# A minibinder for the protocatechuate 4,5-dioxygenase alpha chain

A phenylalanine sits on one of the target's helices, right beside an isoleucine, offering its ring to an approaching binder. The target is the alpha chain of protocatechuate 4,5-dioxygenase from Actinomycetes, and the binder is a helical protein of 94 residues. Every structure and binding effect here is predicted, not measured.

Target sequence: MTSTTPIVEGTYVYDIVQSKRGRPLNRLCLSLKESANRDQFVDDENAYCDRFGLDDDLKKAVLERDWVQMLDLGGSIFYIIKLAAIDKKSMQDLGGIFTGMTTEDFIAELRAGGRSFD

Starting binder: MSEREKLFEAIDEKLDELERLVGDPEIKEFIRFLKEMIIVVSRKPFFEKNRAFLRFQVQALSDLIAQLADDDDEDVKEAVEGLSELLEELRKFQ

In silico complex, binder last:
């Protein structure tokens, strides 16, 4: 028996093949729900990535905050949001990043489309 | 209405249904984020040609489906199946 516990990632069927490559990133991001883990990540992000077995491309994407590349490499947006919270990014910040516009432009598009902000 | 516009409208309706059915606040907030993305994409048709935006939409919907894959509620299961079908249609635009 290997020492590895079966990974209980999210339960989605449609992402099995792609999540295989992105699984280390998704596990890393999920671990950041705990404050002690967030402290360790901030202390030495490089070492934290290595402990989760990120390959060179995934690690580079995390360390550089290349959010789009994280998706290309199989990262789950649901989990990546937890990493973004360390950087204090809002959901609208990520919306802008993934749609290729500034946060201000993304919010302007939401308002023009009928979204109300209080 | 174009085929893409009908598809986005159908996805939005399914997201509304799931938001009402799901109790988990974290998943509800994620659904609201996806609805925001649809608003933006629907207003910028050129985004449908941009690989990053289309890939983002497909990935985000796939992530929601995955979070709900083991839900025991029959209404949720049916809605997730409906969304999965719509996602497959969306993938054809990539």
């Amino acid at each position: 028996m290997t020492s590895t516990t079966p990974i209980v990632e999210g339960t989605y069927v449609y992402d099995i093949v792609q999540s295989k490559r992105g699984r280390p990133l998704n596990r890393l991001c999920l671990s950041l729900k705990e404050s002690a883990n967030r402290d360790q990540f901030v202390d030495d992000e490089n070492a934290y990535c290595d402990r989760f077995g990120l390959d060179d491309d995934l690690k580079k994407a995390v360390l550089e905050r290349d959010w789009v590349q994280m998706l290309d490499l199989g990262g789950s947006i649901f989990y990546i949001i937890k990493l973004a919270a360390i950087d204090k990014k809002s959901m609208q910040d990520l919306g802008g990043i993934f749609t290729g516009m500034t946060t201000e432009d993304f919010i302007a598009e939401l308002r023009a489309g009928g979204r109300s902000f209080d | 209405m174009s085929e893409r516009e009908k598809l986005f409208e159908a996805i939005d309706e399914k997201l509304d249904e799931l938001e009402r059915l799901v109790g988990d606040p974290e998943i509800k907030e994620f659904i609201r984020f996806l609805k925001e993305m649809i608003i933006v994409v629907s207003r910028k048709p050129f985004f449908e040609k941009n690989r990053a935006f289309l890939r983002f939409q497909v990935q985000a919907l796939s992530d929601l489906i995955a979070q709900l894959a083991d839900d025991d509620d029959e209404d949720v299961k049916e809605a997730v199946e409906g969304l999965s079908e719509l996602l497959e249609e969306l993938r054809k635009f990539q």

That phenylalanine is the target's Phe78. The binder's second helix runs from it across the target's Met91 and Phe106 to Glu109, while the third lies along the target's Phe98, Leu71 and Ser76. Each mutant is made from the current lead, initially the starting binder, and compared with it.

## Along the second and third helices

Under the mutant combining alanine 60 to aspartate, serine 62 to leucine and alanine 66 to arginine, the predicted interaction is unaffected. Ala60 only grazes the target's Ile77, whereas Asp60 hydrogen-bonds to its Ser76. Leu62 and Arg66 find no lasting partner. The pose shifts and the binder's Arg55 loses its salt bridge to the target's Asp72, so gains and losses may cancel. The lead stays.

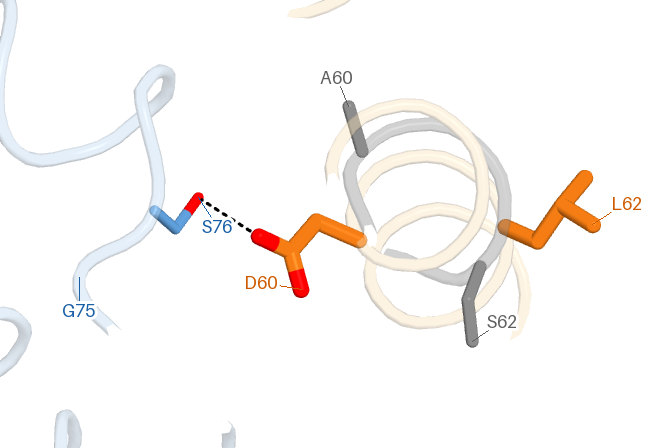
Alanine 60 to aspartate and serine 62 to leucine near the target's Gly75 and Ser76, with the old binder laid onto the new pose, old side chains gray, new ones orange and target residues blue. These views use one predicted model apiece and draw its polar contacts as dashes; a bond that most other predictions lack is treated as absent in the text.

With alanine 69 to glycine and aspartate 70 to phenylalanine, the binder is expected to grip about the same. These positions, at the end of the third helix and in the following loop, make no steady target contact before or after. Neither change is kept.

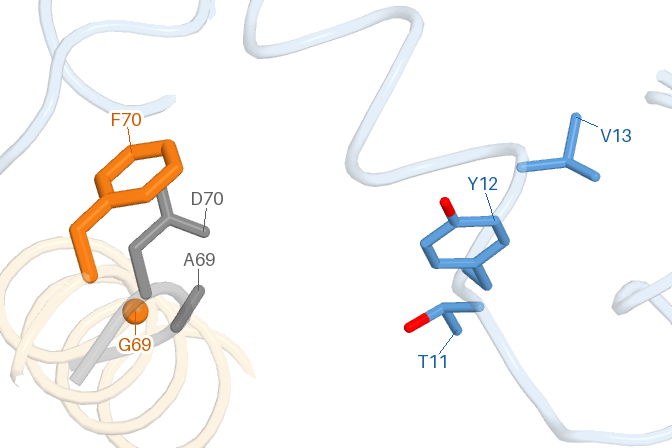
Aspartate 70 to phenylalanine and alanine 69 to glycine, with the target's Thr11, Tyr12 and Val13.

If we change isoleucine 39 to leucine, predicted binding stays flat. Both isomers pack from the second helix against the target's Leu110 and Gly113, which suggests this patch accepts either shape. Ile39 remains.

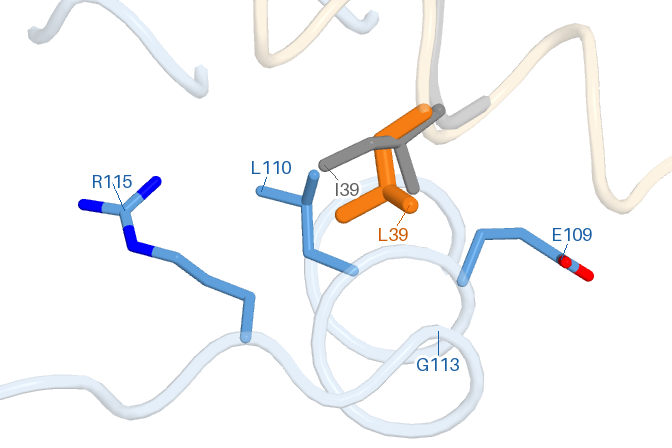
Isoleucine 39 to leucine, with the target's Glu109, Leu110, Gly113 and Arg115.

Combining phenylalanine 30 to lysine, methionine 37 to phenylalanine and alanine 60 to glutamate is likely a large setback. Phe30 covers the target's Ile77, Phe78 and Ile81, but lysine holds only Phe78. Position 37 trades the target's Thr99 and Phe106 for Gly95 and Phe98, while Glu60 reaches the Ile77 backbone and Phe78. The pose moves, and salt bridges to the target's Glu109 and Asp72 break. Putting charges against a hydrophobic patch is a plausible cost, though no single change can be blamed. The mutant is dropped.

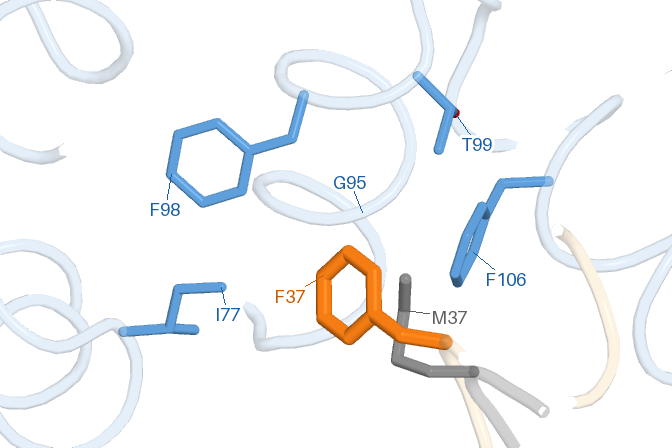
Methionine 37 to phenylalanine, with the target's Ile77, Gly95, Phe98, Thr99 and Phe106.

With glutamate 29 to proline and phenylalanine 30 to leucine, the modelled interaction is disfavoured. Pro29 gives up glutamate's packing on the target's Met91, and Leu30 merely brushes Phe78. Proline can disturb a helix, and leucine may be too small to replace the ring. We keep the lead.

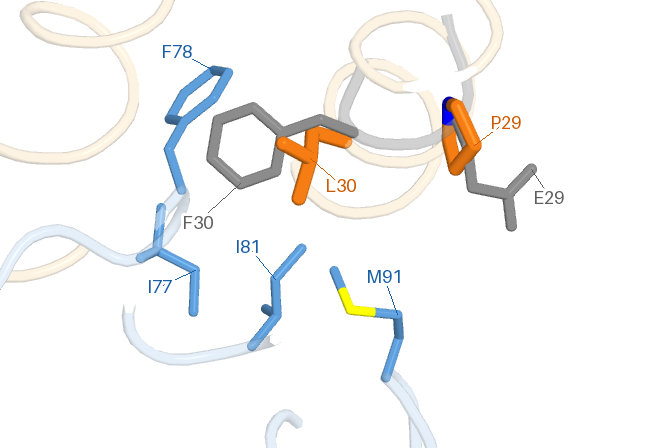
Phenylalanine 30 to leucine and glutamate 29 to proline, with the target's Ile77, Phe78, Ile81 and Met91.

## The third helix and its neighbours

With phenylalanine 53 to alanine, the binder is predicted to grip better. Phe53 lies against the target's Phe98 and Thr99, and alanine retains only Thr99. Elsewhere, the binder's Ile27 settles onto the target's Phe78. Lost packing does not itself explain a gain, but perhaps the rigid ring keeps the helices from seating comfortably. This mutant becomes the current lead.

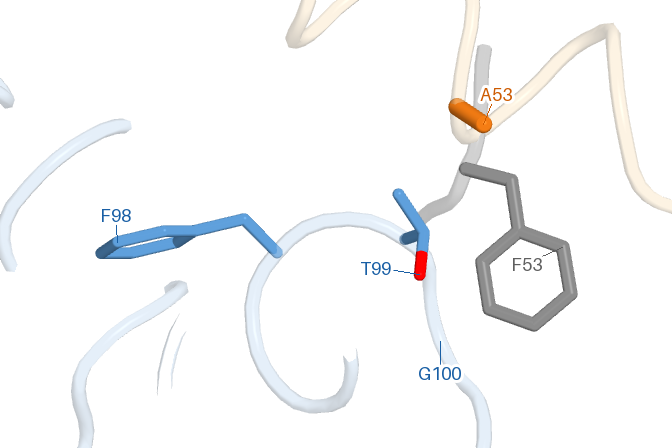
Phenylalanine 53 to alanine, with the target's Phe98, Thr99 and Gly100.

If glutamate 36 to aspartate, glutamine 59 to isoleucine and isoleucine 65 to methionine are applied, computed binding holds level. The shorter Asp36 loses the hydrogen bond to the target's Gln92 but keeps the Leu110 packing and Arg115 salt bridge. Ile59 exchanges a hydrogen bond to the target's Gly75 backbone for packing on Ile77, and position 65 stays out of contact. None is carried forward.

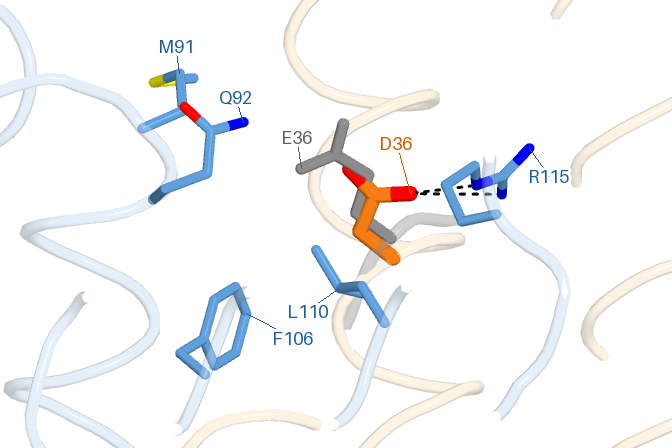
Glutamate 36 to aspartate, with the target's Met91, Gln92, Phe106, Leu110 and Arg115.

Alanine 60 to threonine is likely a setback. Threonine packs on the target's Ile77, which alanine scarcely reaches, so the contacts do not explain the loss. Its branched side chain is less suited to a helix than alanine, which may matter. Ala60 stays.

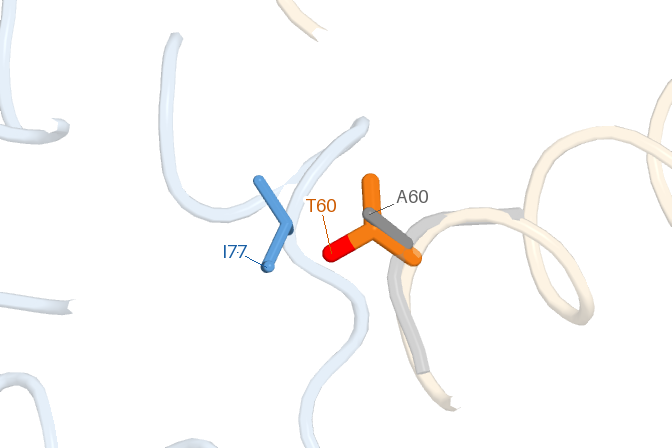
Alanine 60 to threonine beside the target's Ile77.

Under phenylalanine 56 to leucine, aspartate 63 to glutamate and isoleucine 65 to arginine, the predicted interaction is essentially unchanged. Leu56 keeps the target's Phe98 but trades Val68 and Leu71 for Ile77. Glu63 preserves aspartate's hydrogen bonds to the target's Ser76 and Ile77 backbone and also reaches the Phe78 backbone. Arg65 has no steady partner. The pose shifts, and the lead stands.

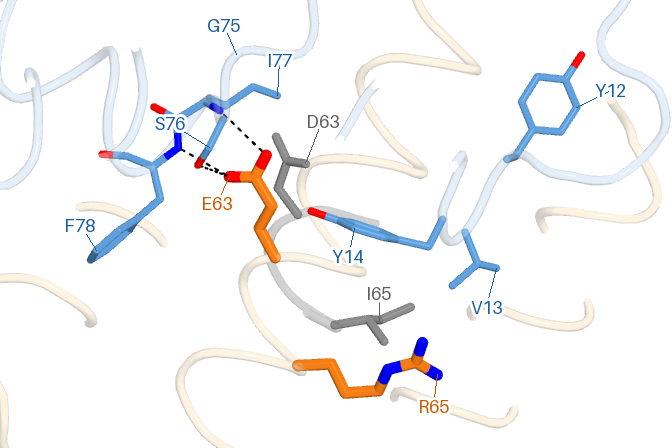
Aspartate 63 to glutamate and isoleucine 65 to arginine, with the target's Tyr12 to Tyr14 and Gly75 to Phe78.

With alanine 53 to methionine and glutamate 81 to glutamine, the modelled grip is about the same. Met53 keeps the target's Thr99 and adds Met101, while position 81, on the fourth helix, remains off the interface. Since a long, flexible chain seems tolerated at 53, phenylalanine's drawback may be shape more than size. Neither change is kept.

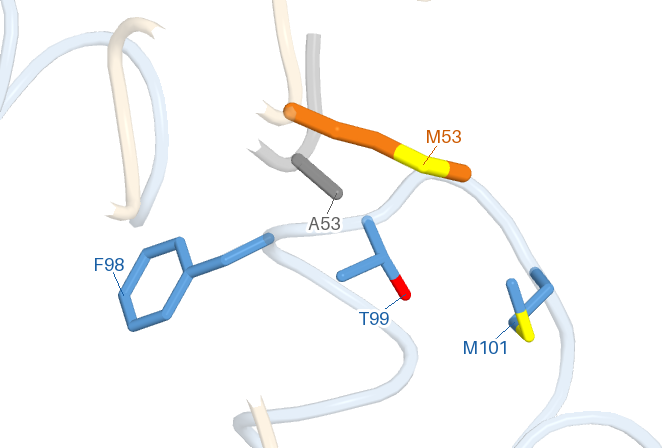
Alanine 53 to methionine, with the target's Phe98, Thr99 and Met101.

If we change alanine 66 to glycine, expected binding stays flat. Neither residue makes steady contact with the target, so removing the methyl group costs no packing there. Ala66 remains.

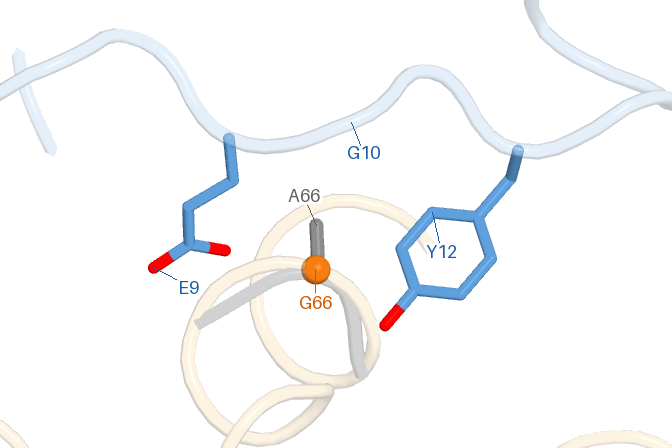
Alanine 66 to glycine, with the target's Glu9, Gly10 and Tyr12.

## The polar contacts and the rim

Glutamate 36 to tyrosine with leucine 87 to methionine is likely a step backward. Tyr36 packs on the target's Met91 and Leu110 but forfeits the Gln92 hydrogen bond and Arg115 salt bridge, and the binder's Lys35 now lies near that like-charged arginine. Position 87 stays clear of the target. Since the earlier Asp36 mutant holds level without Gln92, the lost negative charge is the likelier cause. The lead is unchanged.

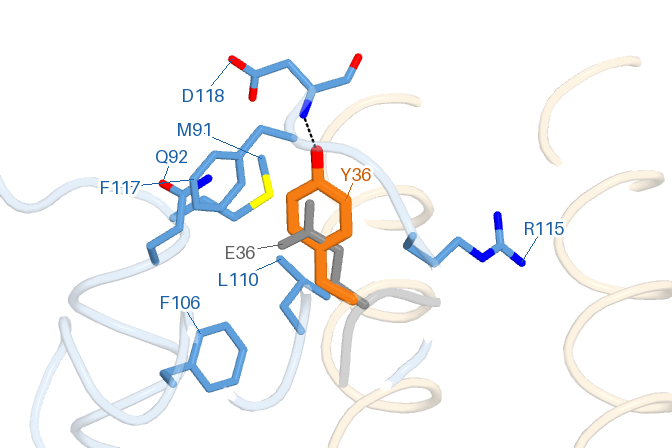
Glutamate 36 to tyrosine, with target residues including Met91, Gln92, Leu110 and Arg115.

Under phenylalanine 56 to arginine and glutamine 59 to lysine, the predicted interaction is favoured. Arg56 preserves the ring's packing on the target's Val68, Leu71 and Phe98 and adds a hydrogen bond to the Phe98 backbone. Lys59 keeps the bond to the target's Gly75 backbone and adds packing on Leu71. Long hydrocarbon stems with charged tips plausibly suit this mix of nonpolar side chains and accessible carbonyls, although the two effects cannot be separated. Both changes enter the current lead.

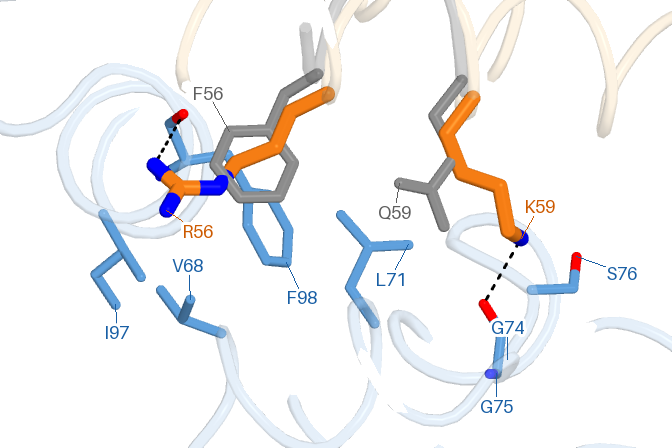
Phenylalanine 56 to arginine and glutamine 59 to lysine, with target residues including Val68, Leu71, Gly75 and Phe98.

With arginine 32 to glutamate, arginine 43 to glutamine and arginine 91 to tryptophan, the binder is predicted to grip far worse. Gln43 replaces a salt bridge to the target's Glu109 with a backbone hydrogen bond. On the fourth helix, Trp91 loses arginine's salt bridge to the target's Asp15 and its packing on Tyr12. Glu32 only skims the target's Met91, and the pose shifts. The lost charge pairs probably contribute, and all three arginines stay.

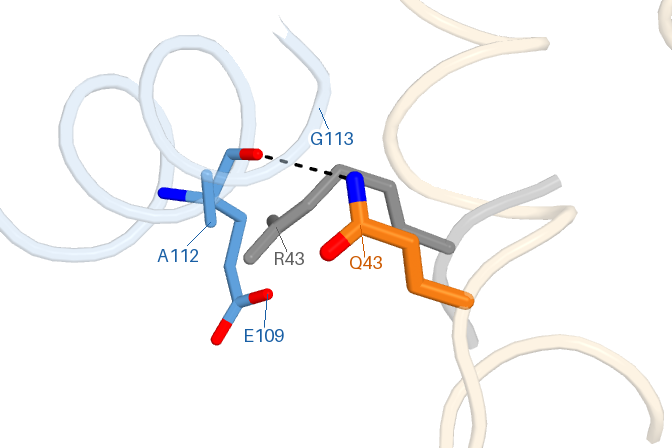
Arginine 43 to glutamine, with the target's Glu109, Ala112 and Gly113 and the old binder laid onto the new pose.

If aspartate 12 to glutamine, lysine 44 to methionine and glutamine 67 to leucine are applied, computed binding goes up. Position 12 makes no steady contact either way. In the loop after the second helix, Met44 abandons lysine's salt bridge to the target's Glu109 and packs on Thr99 and Met101. Leu67 gives up glutamine's contacts with the target's Tyr79 but stays on Phe78. Better hydrophobic matching may account for the gain, though no change is tested alone. All three join the current lead.

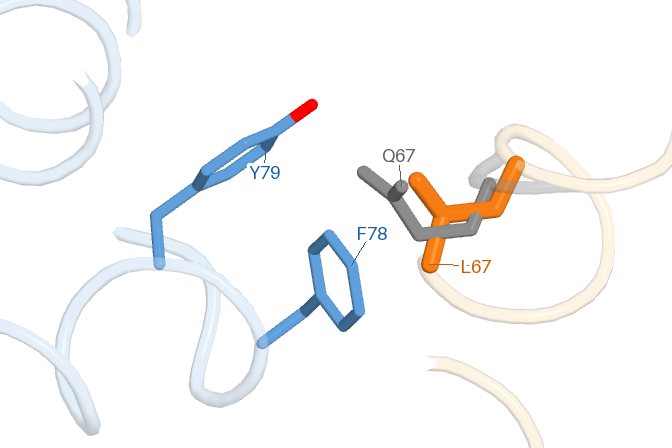
Glutamine 67 to leucine, with the target's Phe78 and Tyr79.

Lysine 49 to glutamine with aspartate 63 to glutamate is likely a wash. Gln49 loses a faint contact with the target's Gly100. Asp63 by now only packs on the target's Ser76, whereas Glu63 hydrogen-bonds to it and to the Ile77 and Phe78 backbones. The binder's Arg56, however, loses a salt bridge it has formed with the target's Asp72, perhaps offsetting this. The lead stays.

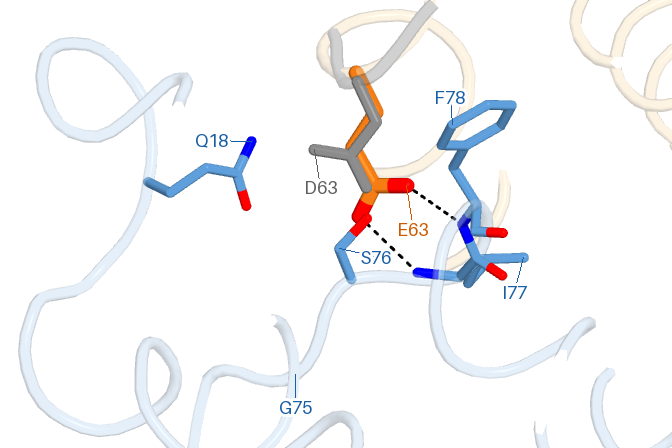
Aspartate 63 to glutamate, with the target's Gln18 and Gly75 to Phe78.

Under lysine 49 to glutamine alone, the modelled interaction is unaffected. The faint contact with the target's Gly100 again disappears, apparently at no cost, which implies that Glu63 adds little to the previous mutant. Lys49 remains.

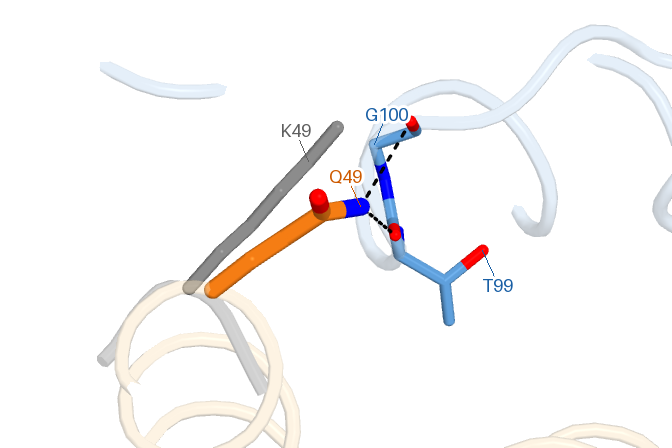
Lysine 49 to glutamine, with the target's Thr99 and Gly100.

## The whole interface

The best design carries Gln12, Met44, Ala53, Arg56, Lys59 and Leu67. It is predicted to bind far better than the start, with a confidently modelled interface.

Final binder: MSEREKLFEAIQEKLDELERLVGDPEIKEFIRFLKEMIIVVSRMPFFEKNRAALRRQVKALSDLIALLADDDDEDVKEAVEGLSELLEELRKFQ

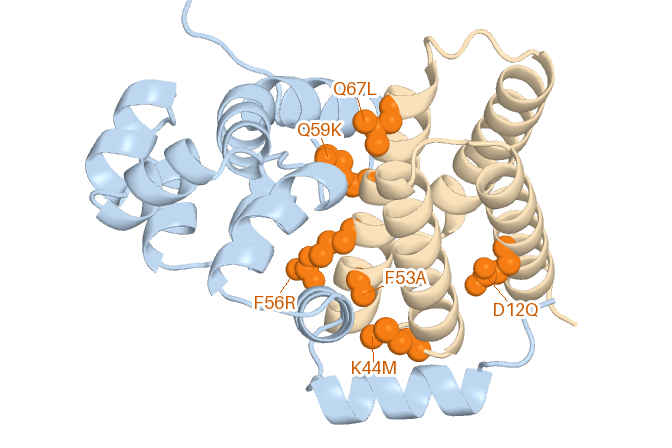
The final complex, with the target pale blue, the binder pale orange and side chains that differ from the start as orange spheres.

The predictions favor a hydrophobic centre. The binder's Ile27, Phe30 and Leu67 gather around the target's Phe78, while Phe33, Met37, Val40 and Met44 cover the surface from Met91 to Leu110. Binder position 53 takes alanine or methionine in preference to phenylalanine, and 39 takes isoleucine or leucine.

Around that centre, they favor an acid at binder position 36, long basic side chains at 56 and 59, and arginines at 43 and 91 facing the target's Glu109 and Asp15. They argue against threonine at 60 and, less certainly because the changes come in groups, against losing the ring at 30, proline at 29, tyrosine at 36 or removing those arginines. Extra contacts alone, as at 53 and 63, bring no predicted gain.